# Editing a nanobody against a DUF1840 protein

The target, a DUF1840 domain-containing protein from Alcaligenaceae: MIVTFRSKAAGAVIMLGEHAKPLLELAGKPSDIAGGTRGVFTPEQLGEAIRRIEAALGNERDPQFDETDPVEKEKAARYVGLKQRAFPLLDMLRKAHEQQVNVTWES

The starting binder, a nanobody of 122 residues: EVQLVESGGGLVQPGGSLTLSCAASGFTSDILLRAWYRQAPGKKRELVAGITSYGIPMYADSVKGRFTISRDNAKNSVYLQMNSLRAEDTAVYYCAAITDDDDDPDKLKYYWGQGTLVTVSS

The two are predicted to dock like this:
């Protein structure tokens, strides 16, 4: 149940399928593709994928959470986990975009 | 020569704890994932826990909240802390390392340890 992301621009990135799926959906893939066995971002798709992930995760500005509220504290923890898992993929997408090569994944 | 050496297996009662260790040596490429797999008799080998080169842990649903993976880069070692053990955790546990293939960078290469038996039984 491991998903492996590959590109000629960077070393492989490995994560659980359950972690990969929400990142792929965030990046613009339909749910059946994001949960499928393989896929690709072509060079033409990388720019939008990067912008979508950056917008969702506040690349320059993190959302504010009231950590004295248990509901808000849980939201903050989930946000931090998602951002940590997204960083290696985002780094690969950026490098692939610069070099105009594919990013592929398979499980 | 690449080697992965597990230790720490044994017999334990339900509800007990064990720590598995895996020492790595001889790797010349970066290790993308350090992981623990397990195989019970008559079942497929399954991922239990892993930790990426970025230090991001992952767990199978069946062990979340009970098992913790950690690593010590200075000793080239990973550890699996197993708490609240159940009979269904009985298996041979294998440590694994996943790298890029030096001869074909489009492929992954899996390295496996010898396995260590964990038996959870009264």
């Amino acid at each position: 149940m491991i998903v492996t992301f590959r590109s000629k621009a960077a070393g492989a990135v490995i994560m659980l399928g359950e972690h990969a799926k929400p990142l792929l959906e965030l990046a613009g893939k339909p749910s059946d593709i994001a949960g499928g066995t393989r896929g690709v971002f072509t060079p033409e798709q990388l720019g939008e994928a990067i912008r979508r992930i950056e917008a969702a995760l506040g690349n320059e500005r993190d959302p504010q959470f009231d950590e004295t509220d248990p509901v808000e504290k849980e939201k903050a923890a989930r946000y931090v986990g998602l951002k940590q898992r997204a960083f290696p993929l985002l780094d690969m997408l950026r490098k692939a975009h610069e070099q105009q090569v594919n990013v592929t994944w398979e499980s | 020569e690449v080697q992965l050496v597990e230790s720490g297996g044994g017999l334990v009662q339900p509800g007990g704890s064990l720590t598995l260790s895996c020492a790595a040596s001889g790797f010349t490429s970066d290790i993308l994932l350090r992981a623990w797999y397990r195989q019970a008799p008559g079942k497929k080998r399954e991922l239990v826990a892993g930790i990426t080169s970025y230090g991001i842990p992952m767990y199978a649903d069946s062990v979340k909240g009970r098992f913790t993976i950690s690593r010590d880069n200075a000793k080239n070692s990973v550890y699996l802390q197993m708490n609240s053990l159940r009979a269904e955790d009985t298996a041979v546990y294998y440590c694994a390392a996943i790298t890029d293939d030096d001869d074909d960078p489009d492929k992954l290469k899996y390295y496996w340890g010898q396995g260590t038996l964990v038996t959870v039984s009264s």

The site spans target strands carrying the hydrophobic I2, I14 and L16 and the polar T4 and R6, along with a helical patch around P88. The binder's CDR1 loop meets I14, CDR2 reaches L16 and P88, and CDR3 gathers around R6. Residues are numbered sequentially along each chain, not by an antibody scheme.

Nothing here has been assayed: all structures and effects on binding are computed predictions.

## 1. Y54F

Binder Y54, in CDR2, rests against target F87 and P88. As far as predicted binding goes, removing its hydroxyl is about neutral, and the starting design stays. F54 keeps the contact with P88, suggesting that the ring matters more than the hydroxyl.

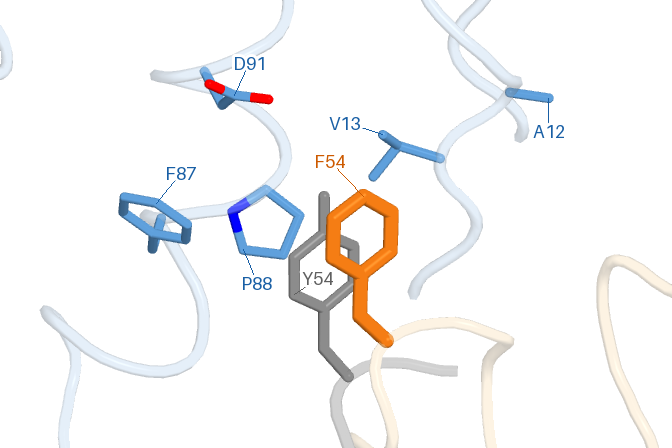
Y54F near target F87 and P88, with the old side chain in gray, the new one in orange and target residues in blue. These views use one predicted model apiece and draw its polar contacts as dashes; the discussion ignores those that don't recur across predictions.

## 2. Y54T

This candidate trades the same ring, on target F87 and P88, for a small, branched threonine. Predicted binding gets worse. The complex cannot be modelled reliably, but threonine is plausibly too short to cover P88 as a ring does.

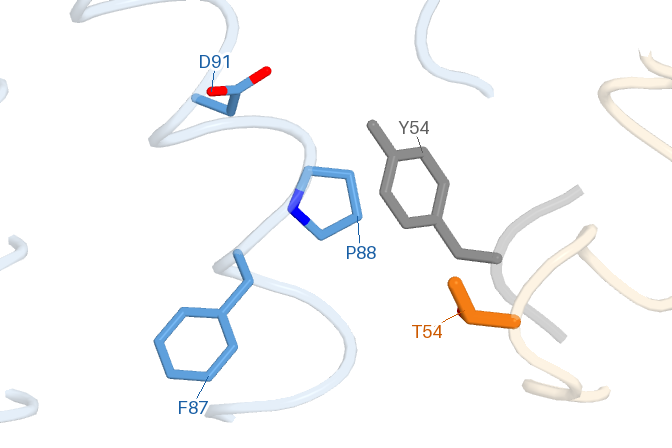
Y54T beside target F87, P88 and D91.

## 3. D100P

Binder D100, in CDR3, forms a salt bridge with target R6. Judged against the best design so far, proline here diminishes predicted binding. Its contacts are uncertain. Proline offers arginine no polar side chain and restricts the backbone, and either could account for the loss.

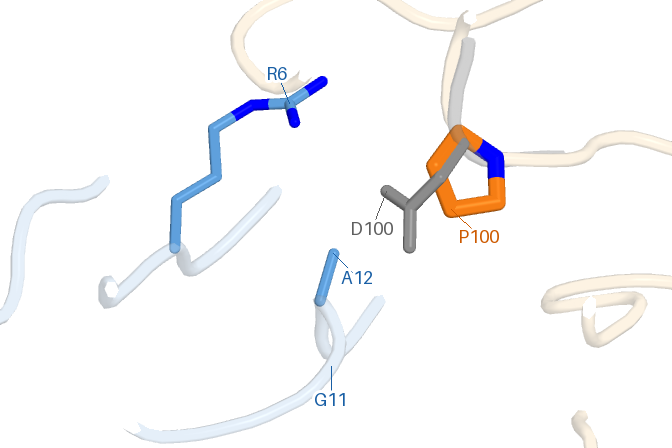
D100P with target R6, G11 and A12.

## 4. L32W+Y54N

Binder L32, in CDR1, lies against target I14, while Y54 covers target F87 and P88. Enlarging the first and making the second a small amide is predicted to be detrimental. No dependable arrangement emerges. Crowding at 32, loss of the ring at 54, or both may be responsible.

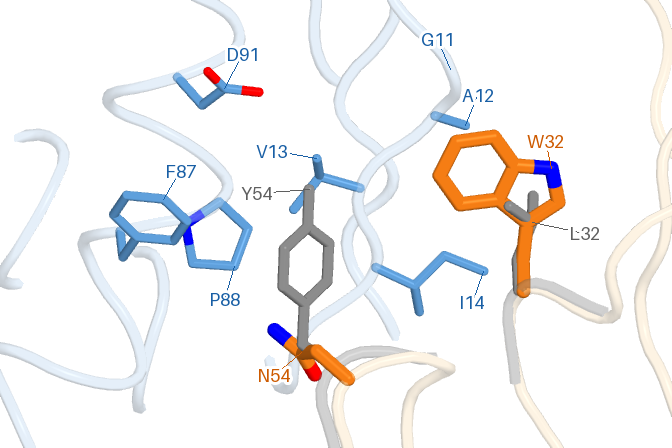
L32W+Y54N laid onto the earlier design's pose, near target I14, F87 and P88.

## 5. M58V+K107D

Binder M58, in CDR2, touches target L16, and K107, in CDR3, hydrogen-bonds through its backbone to target R6. With valine and aspartate in their places, modelled binding gets worse. The binder's placement is unclear. Valine may fall short of L16, or another negative charge may unsettle an already acidic CDR3; the pair cannot tell us which.

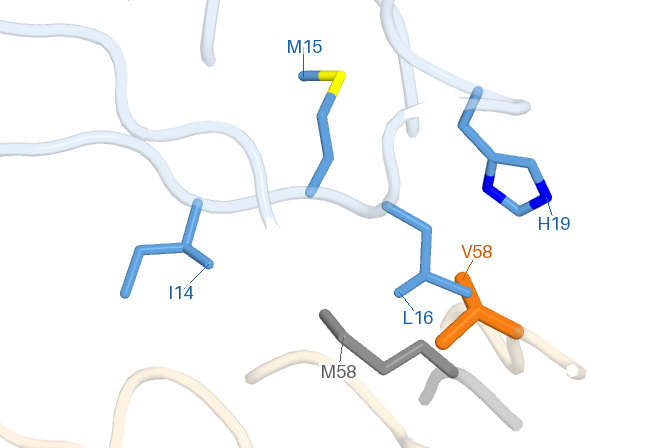
M58V among target I14, M15 and L16.

## 6. L108F

Binder L108, in CDR3, sits against target T4 and R6. Compared with the best design so far, phenylalanine gives weaker predicted binding. There is no trustworthy structure to inspect, but a rigid, nonpolar ring may fit poorly between these polar neighbours.

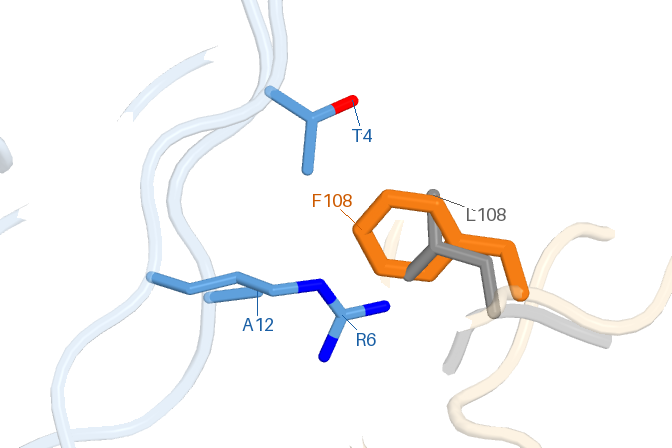
L108F beside target T4, R6 and A12.

## 7. L32F+Y54F

Phenylalanine replaces both binder L32, on target I14, and Y54, on target F87 and P88. For predicted binding, the pair is detrimental, and its contacts remain unresolved. Since Y54F alone is about neutral, suspicion falls on the extra bulk at 32.

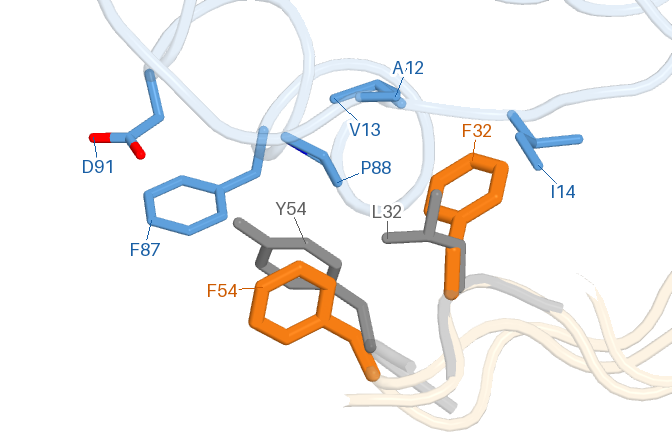
L32F+Y54F laid onto the earlier design's pose, near target I14, F87 and P88.

## 8. K107R

Binder K107 meets target R6 through a backbone hydrogen bond. When it comes to arginine, which preserves the positive charge, predicted binding stays about where it was. R107 only grazes R6, so that particular bond may be dispensable. The starting design remains the best so far.

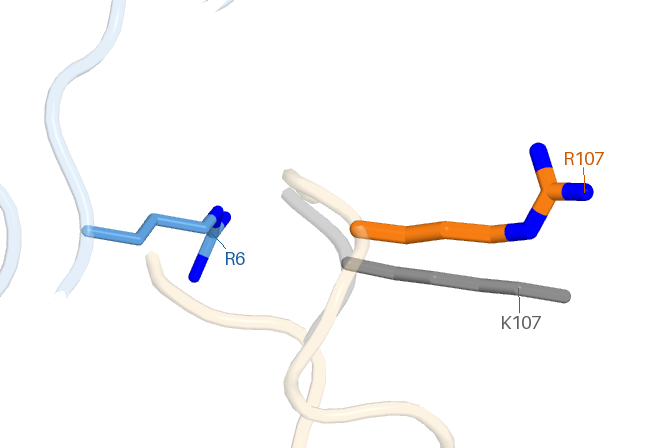
K107R near target R6, with the old binder laid onto the new pose.

## 9. D100N

Binder D100, the salt-bridge partner of target R6, becomes a neutral amide of similar size. Judged against the best design so far, the edit improves predicted binding and is carried forward.

N100 hydrogen-bonds to R6. Why might that beat a salt bridge? Position 100 begins a run of aspartates, so removing a charge may ease repulsion within the loop. An amide also costs less to strip of water than a carboxylate.

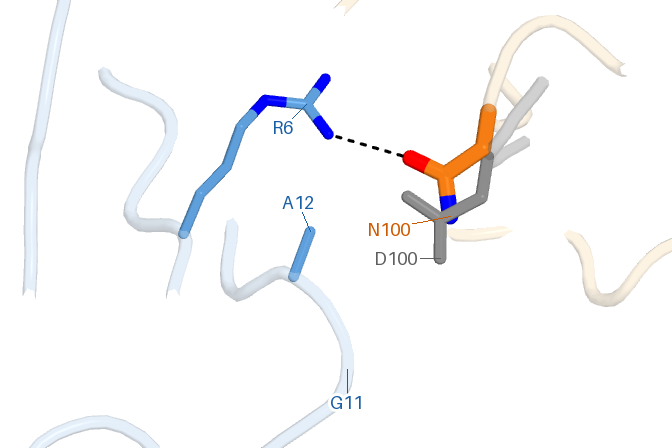
D100N with target R6, G11 and A12.

## 10. Y59F+L108N

In the D100N design, binder Y59 in CDR2 only brushes target L16, and L108 has just a faint contact with target T4 and R6. As far as predicted binding goes, this pair is highly beneficial, and both edits are carried forward.

F59 remains marginal, whereas N108 hydrogen-bonds to T4 and R6. Elsewhere, binder L33 gains contact with target I2, Y54 hydrogen-bonds to the backbone of target I14, and the K107 backbone bonds to R6 again. Matching an amide to polar partners is the likeliest explanation, although neither edit is tested alone.

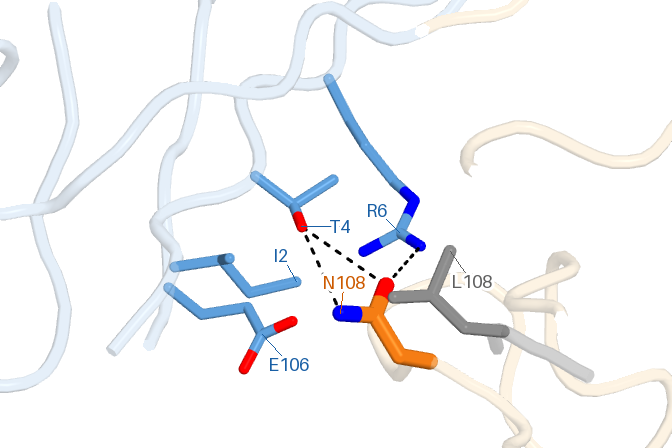
L108N among target I2, T4, R6 and E106.

## 11. L33H+K107Y

Binder L33, in CDR1, now nestles against target I2 and I14, while the K107 backbone bonds to target R6. With histidine and tyrosine there, predicted binding gets far worse. The new geometry is uncertain. A polar histidine may suit the isoleucines badly, but tyrosine could also disturb CDR3.

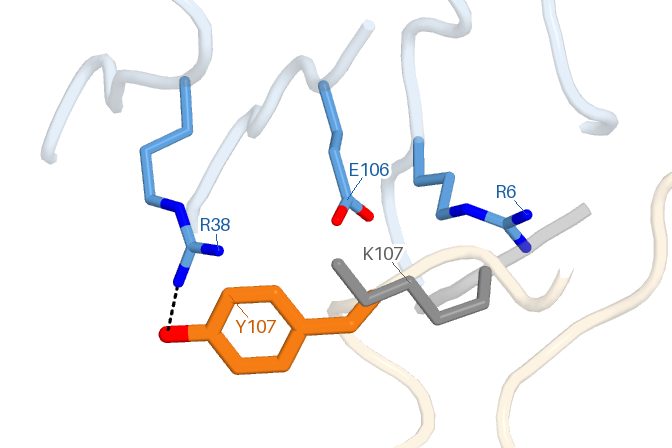
K107Y near target R6, R38 and E106.

## 12. P105G

Binder P105, in CDR3, also uses its backbone to hydrogen-bond to target R6. Relative to the best design so far, flexible glycine brings essentially no change in predicted binding, and proline stays. G105 makes the same bond, which apparently does not require the proline ring.

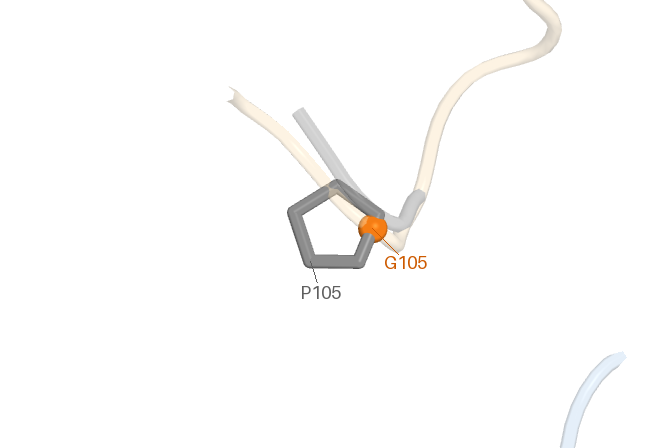
P105G, with no target residue close enough to be drawn.

## 13. L32W+Y54K

Binder L32 now contacts target A12 and I14; Y54 touches target V13 and P88 and bonds to the I14 backbone. Tryptophan and lysine together are predicted to be severely detrimental. The binder cannot be placed with confidence. As in candidate 4, added bulk at 32 coincides with loss of the ring at 54, so the blame cannot be divided.

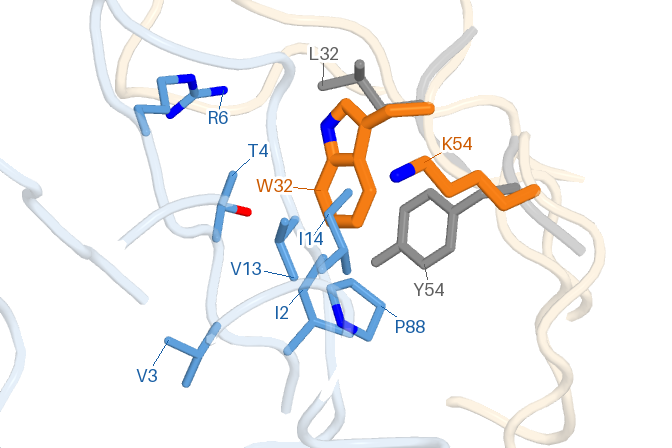
L32W+Y54K laid onto the earlier design's pose, near target V13, I14 and P88.

## 14. N108F

Binder N108 hydrogen-bonds to target T4 and R6. When it becomes phenylalanine, computed binding gets far worse. No reliable contacts can be read, but this side chain cannot make those bonds. Phenylalanine has now lost to both leucine and asparagine here, suggesting that size matters as well as polarity.

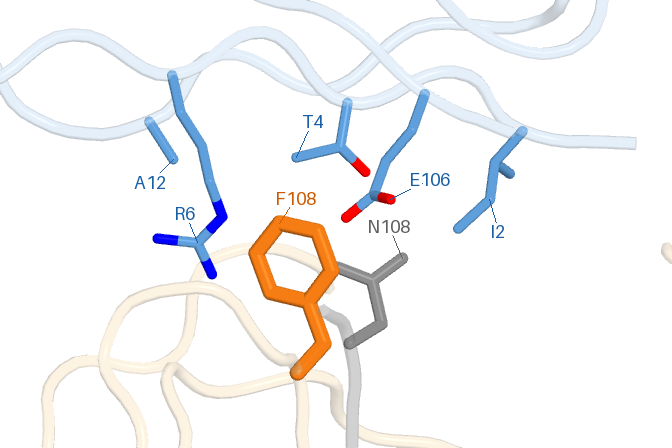
N108F among target T4, R6 and E106.

## 15. F59H

Binder F59 scarcely reaches target L16. Against the best design so far, histidine diminishes predicted binding. H59 touches L16 just as lightly, so the contacts do not explain the loss.

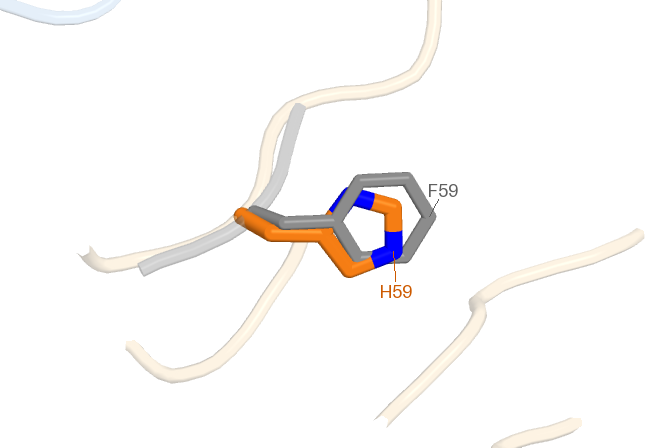
F59H, with no target residue near enough to appear.

## 16. Y54H

Binder Y54 lies on target V13 and P88 and bonds to the I14 backbone. For predicted binding, histidine is about neutral and is not adopted. H54 retains only P88, while binder M58 gains contact with target M15. A smaller ring seems adequate, perhaps helped by that adjustment.

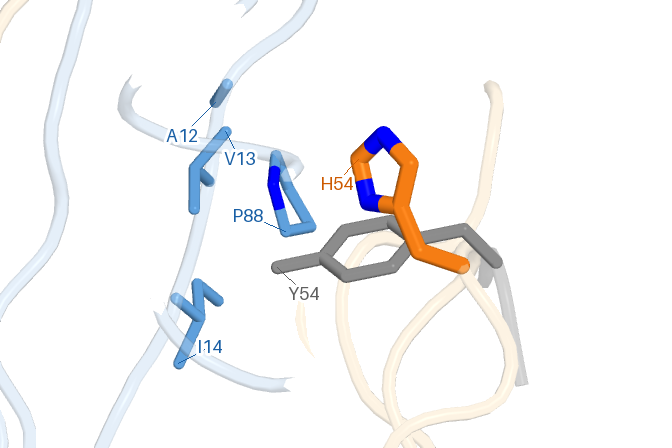
Y54H beside target V13, I14 and P88.

## 17. Y54F

This edit returns in a setting where binder Y54 bonds to the backbone of target I14 and touches V13 and P88. Predicted binding again stays about where it was, and tyrosine remains. F54 keeps only P88, strengthening the inference that ring against proline is the useful interaction.

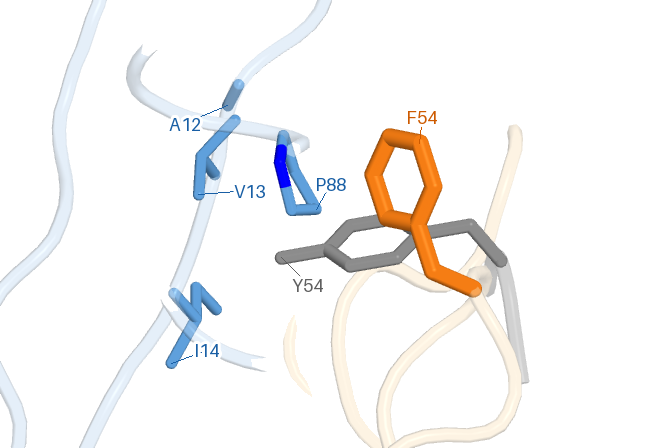
Y54F beside target V13, I14 and P88.

## 18. N100E

Binder N100, hydrogen-bonded to target R6, becomes a longer, negatively charged glutamate. Judged against the best design so far, this makes little difference to predicted binding, and asparagine stays.

E100 instead leans on target A12 and bonds to its backbone. Binder M58 and I98 gain contacts with target M15 and I14 respectively, while binder L33 loses target I2 and Y54 loses its hydrogen bond. These changes may cancel out. Negative charge is evidently tolerable at 100, perhaps when a longer side chain carries it away from the loop.

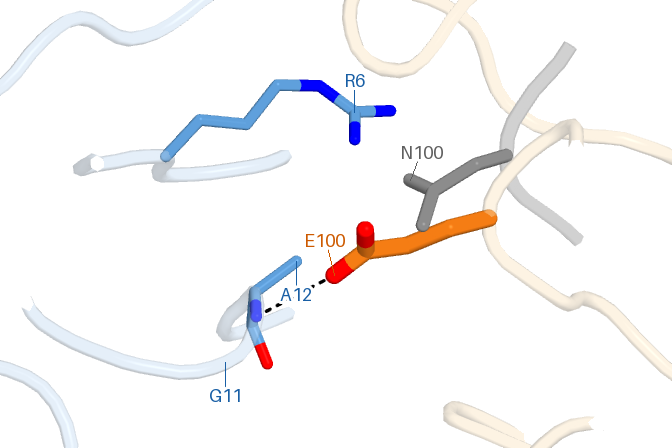
N100E with target R6, G11 and A12.

## 19. L32F

Binder L32 fits against target A12 and I14. As far as predicted binding goes, phenylalanine alone is strongly detrimental. No convincing complex is obtained. Both residues are hydrophobic, so size or shape is the likely problem, consistent with every paired edit that puts an aromatic residue here.

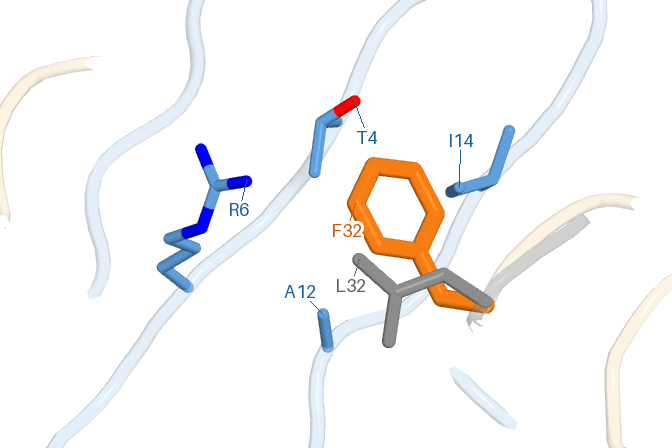
L32F laid onto the earlier design's pose, near target A12 and I14.

## What this target wants

The best design overall is candidate 10, carrying Y59F+D100N+L108N: EVQLVESGGGLVQPGGSLTLSCAASGFTSDILLRAWYRQAPGKKRELVAGITSYGIPMFADSVKGRFTISRDNAKNSVYLQMNSLRAEDTAVYYCAAITNDDDDPDKNKYYWGQGTLVTVSS

It is predicted to bind far better than the start, with moderate confidence in the modelled interface.

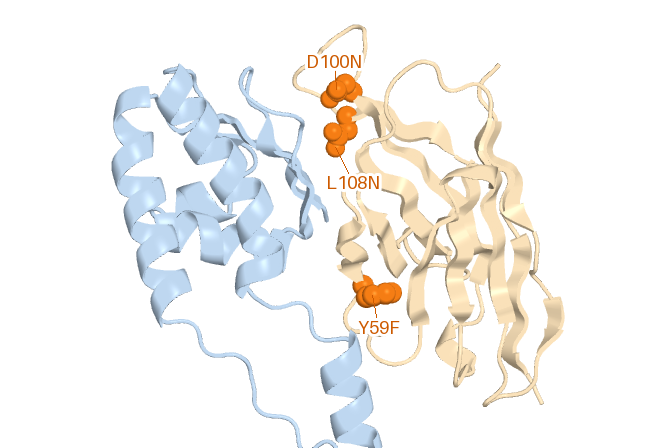
The final complex, with the target pale blue, the binder pale orange and the side chains changed by Y59F+D100N+L108N as orange spheres.

Around target T4 and R6, the predictions favor compact hydrogen-bonding partners. Binder N108 engages both, while N100 and the backbone of residues 105 to 107 also hold R6. Glutamate at 100 does about as well as asparagine, through different contacts, and glycine is tolerated at 105.

On the hydrophobic strand surface, they favor keeping binder L32 and L33 against target I14 and its neighbours, and M58 against I14 and L16, though edits at 33 and 58 come only in pairs. Over target P88, which binder I56 also touches, they favor a ring at 54, whether tyrosine, phenylalanine or histidine.

In the binder, the predictions argue against aromatic bulk at 32, phenylalanine at 108, proline at 100, threonine at 54 and histidine at 59. Overall, they favor close-fitting nonpolar side chains on the target's hydrophobic patches and small amides beside its arginine.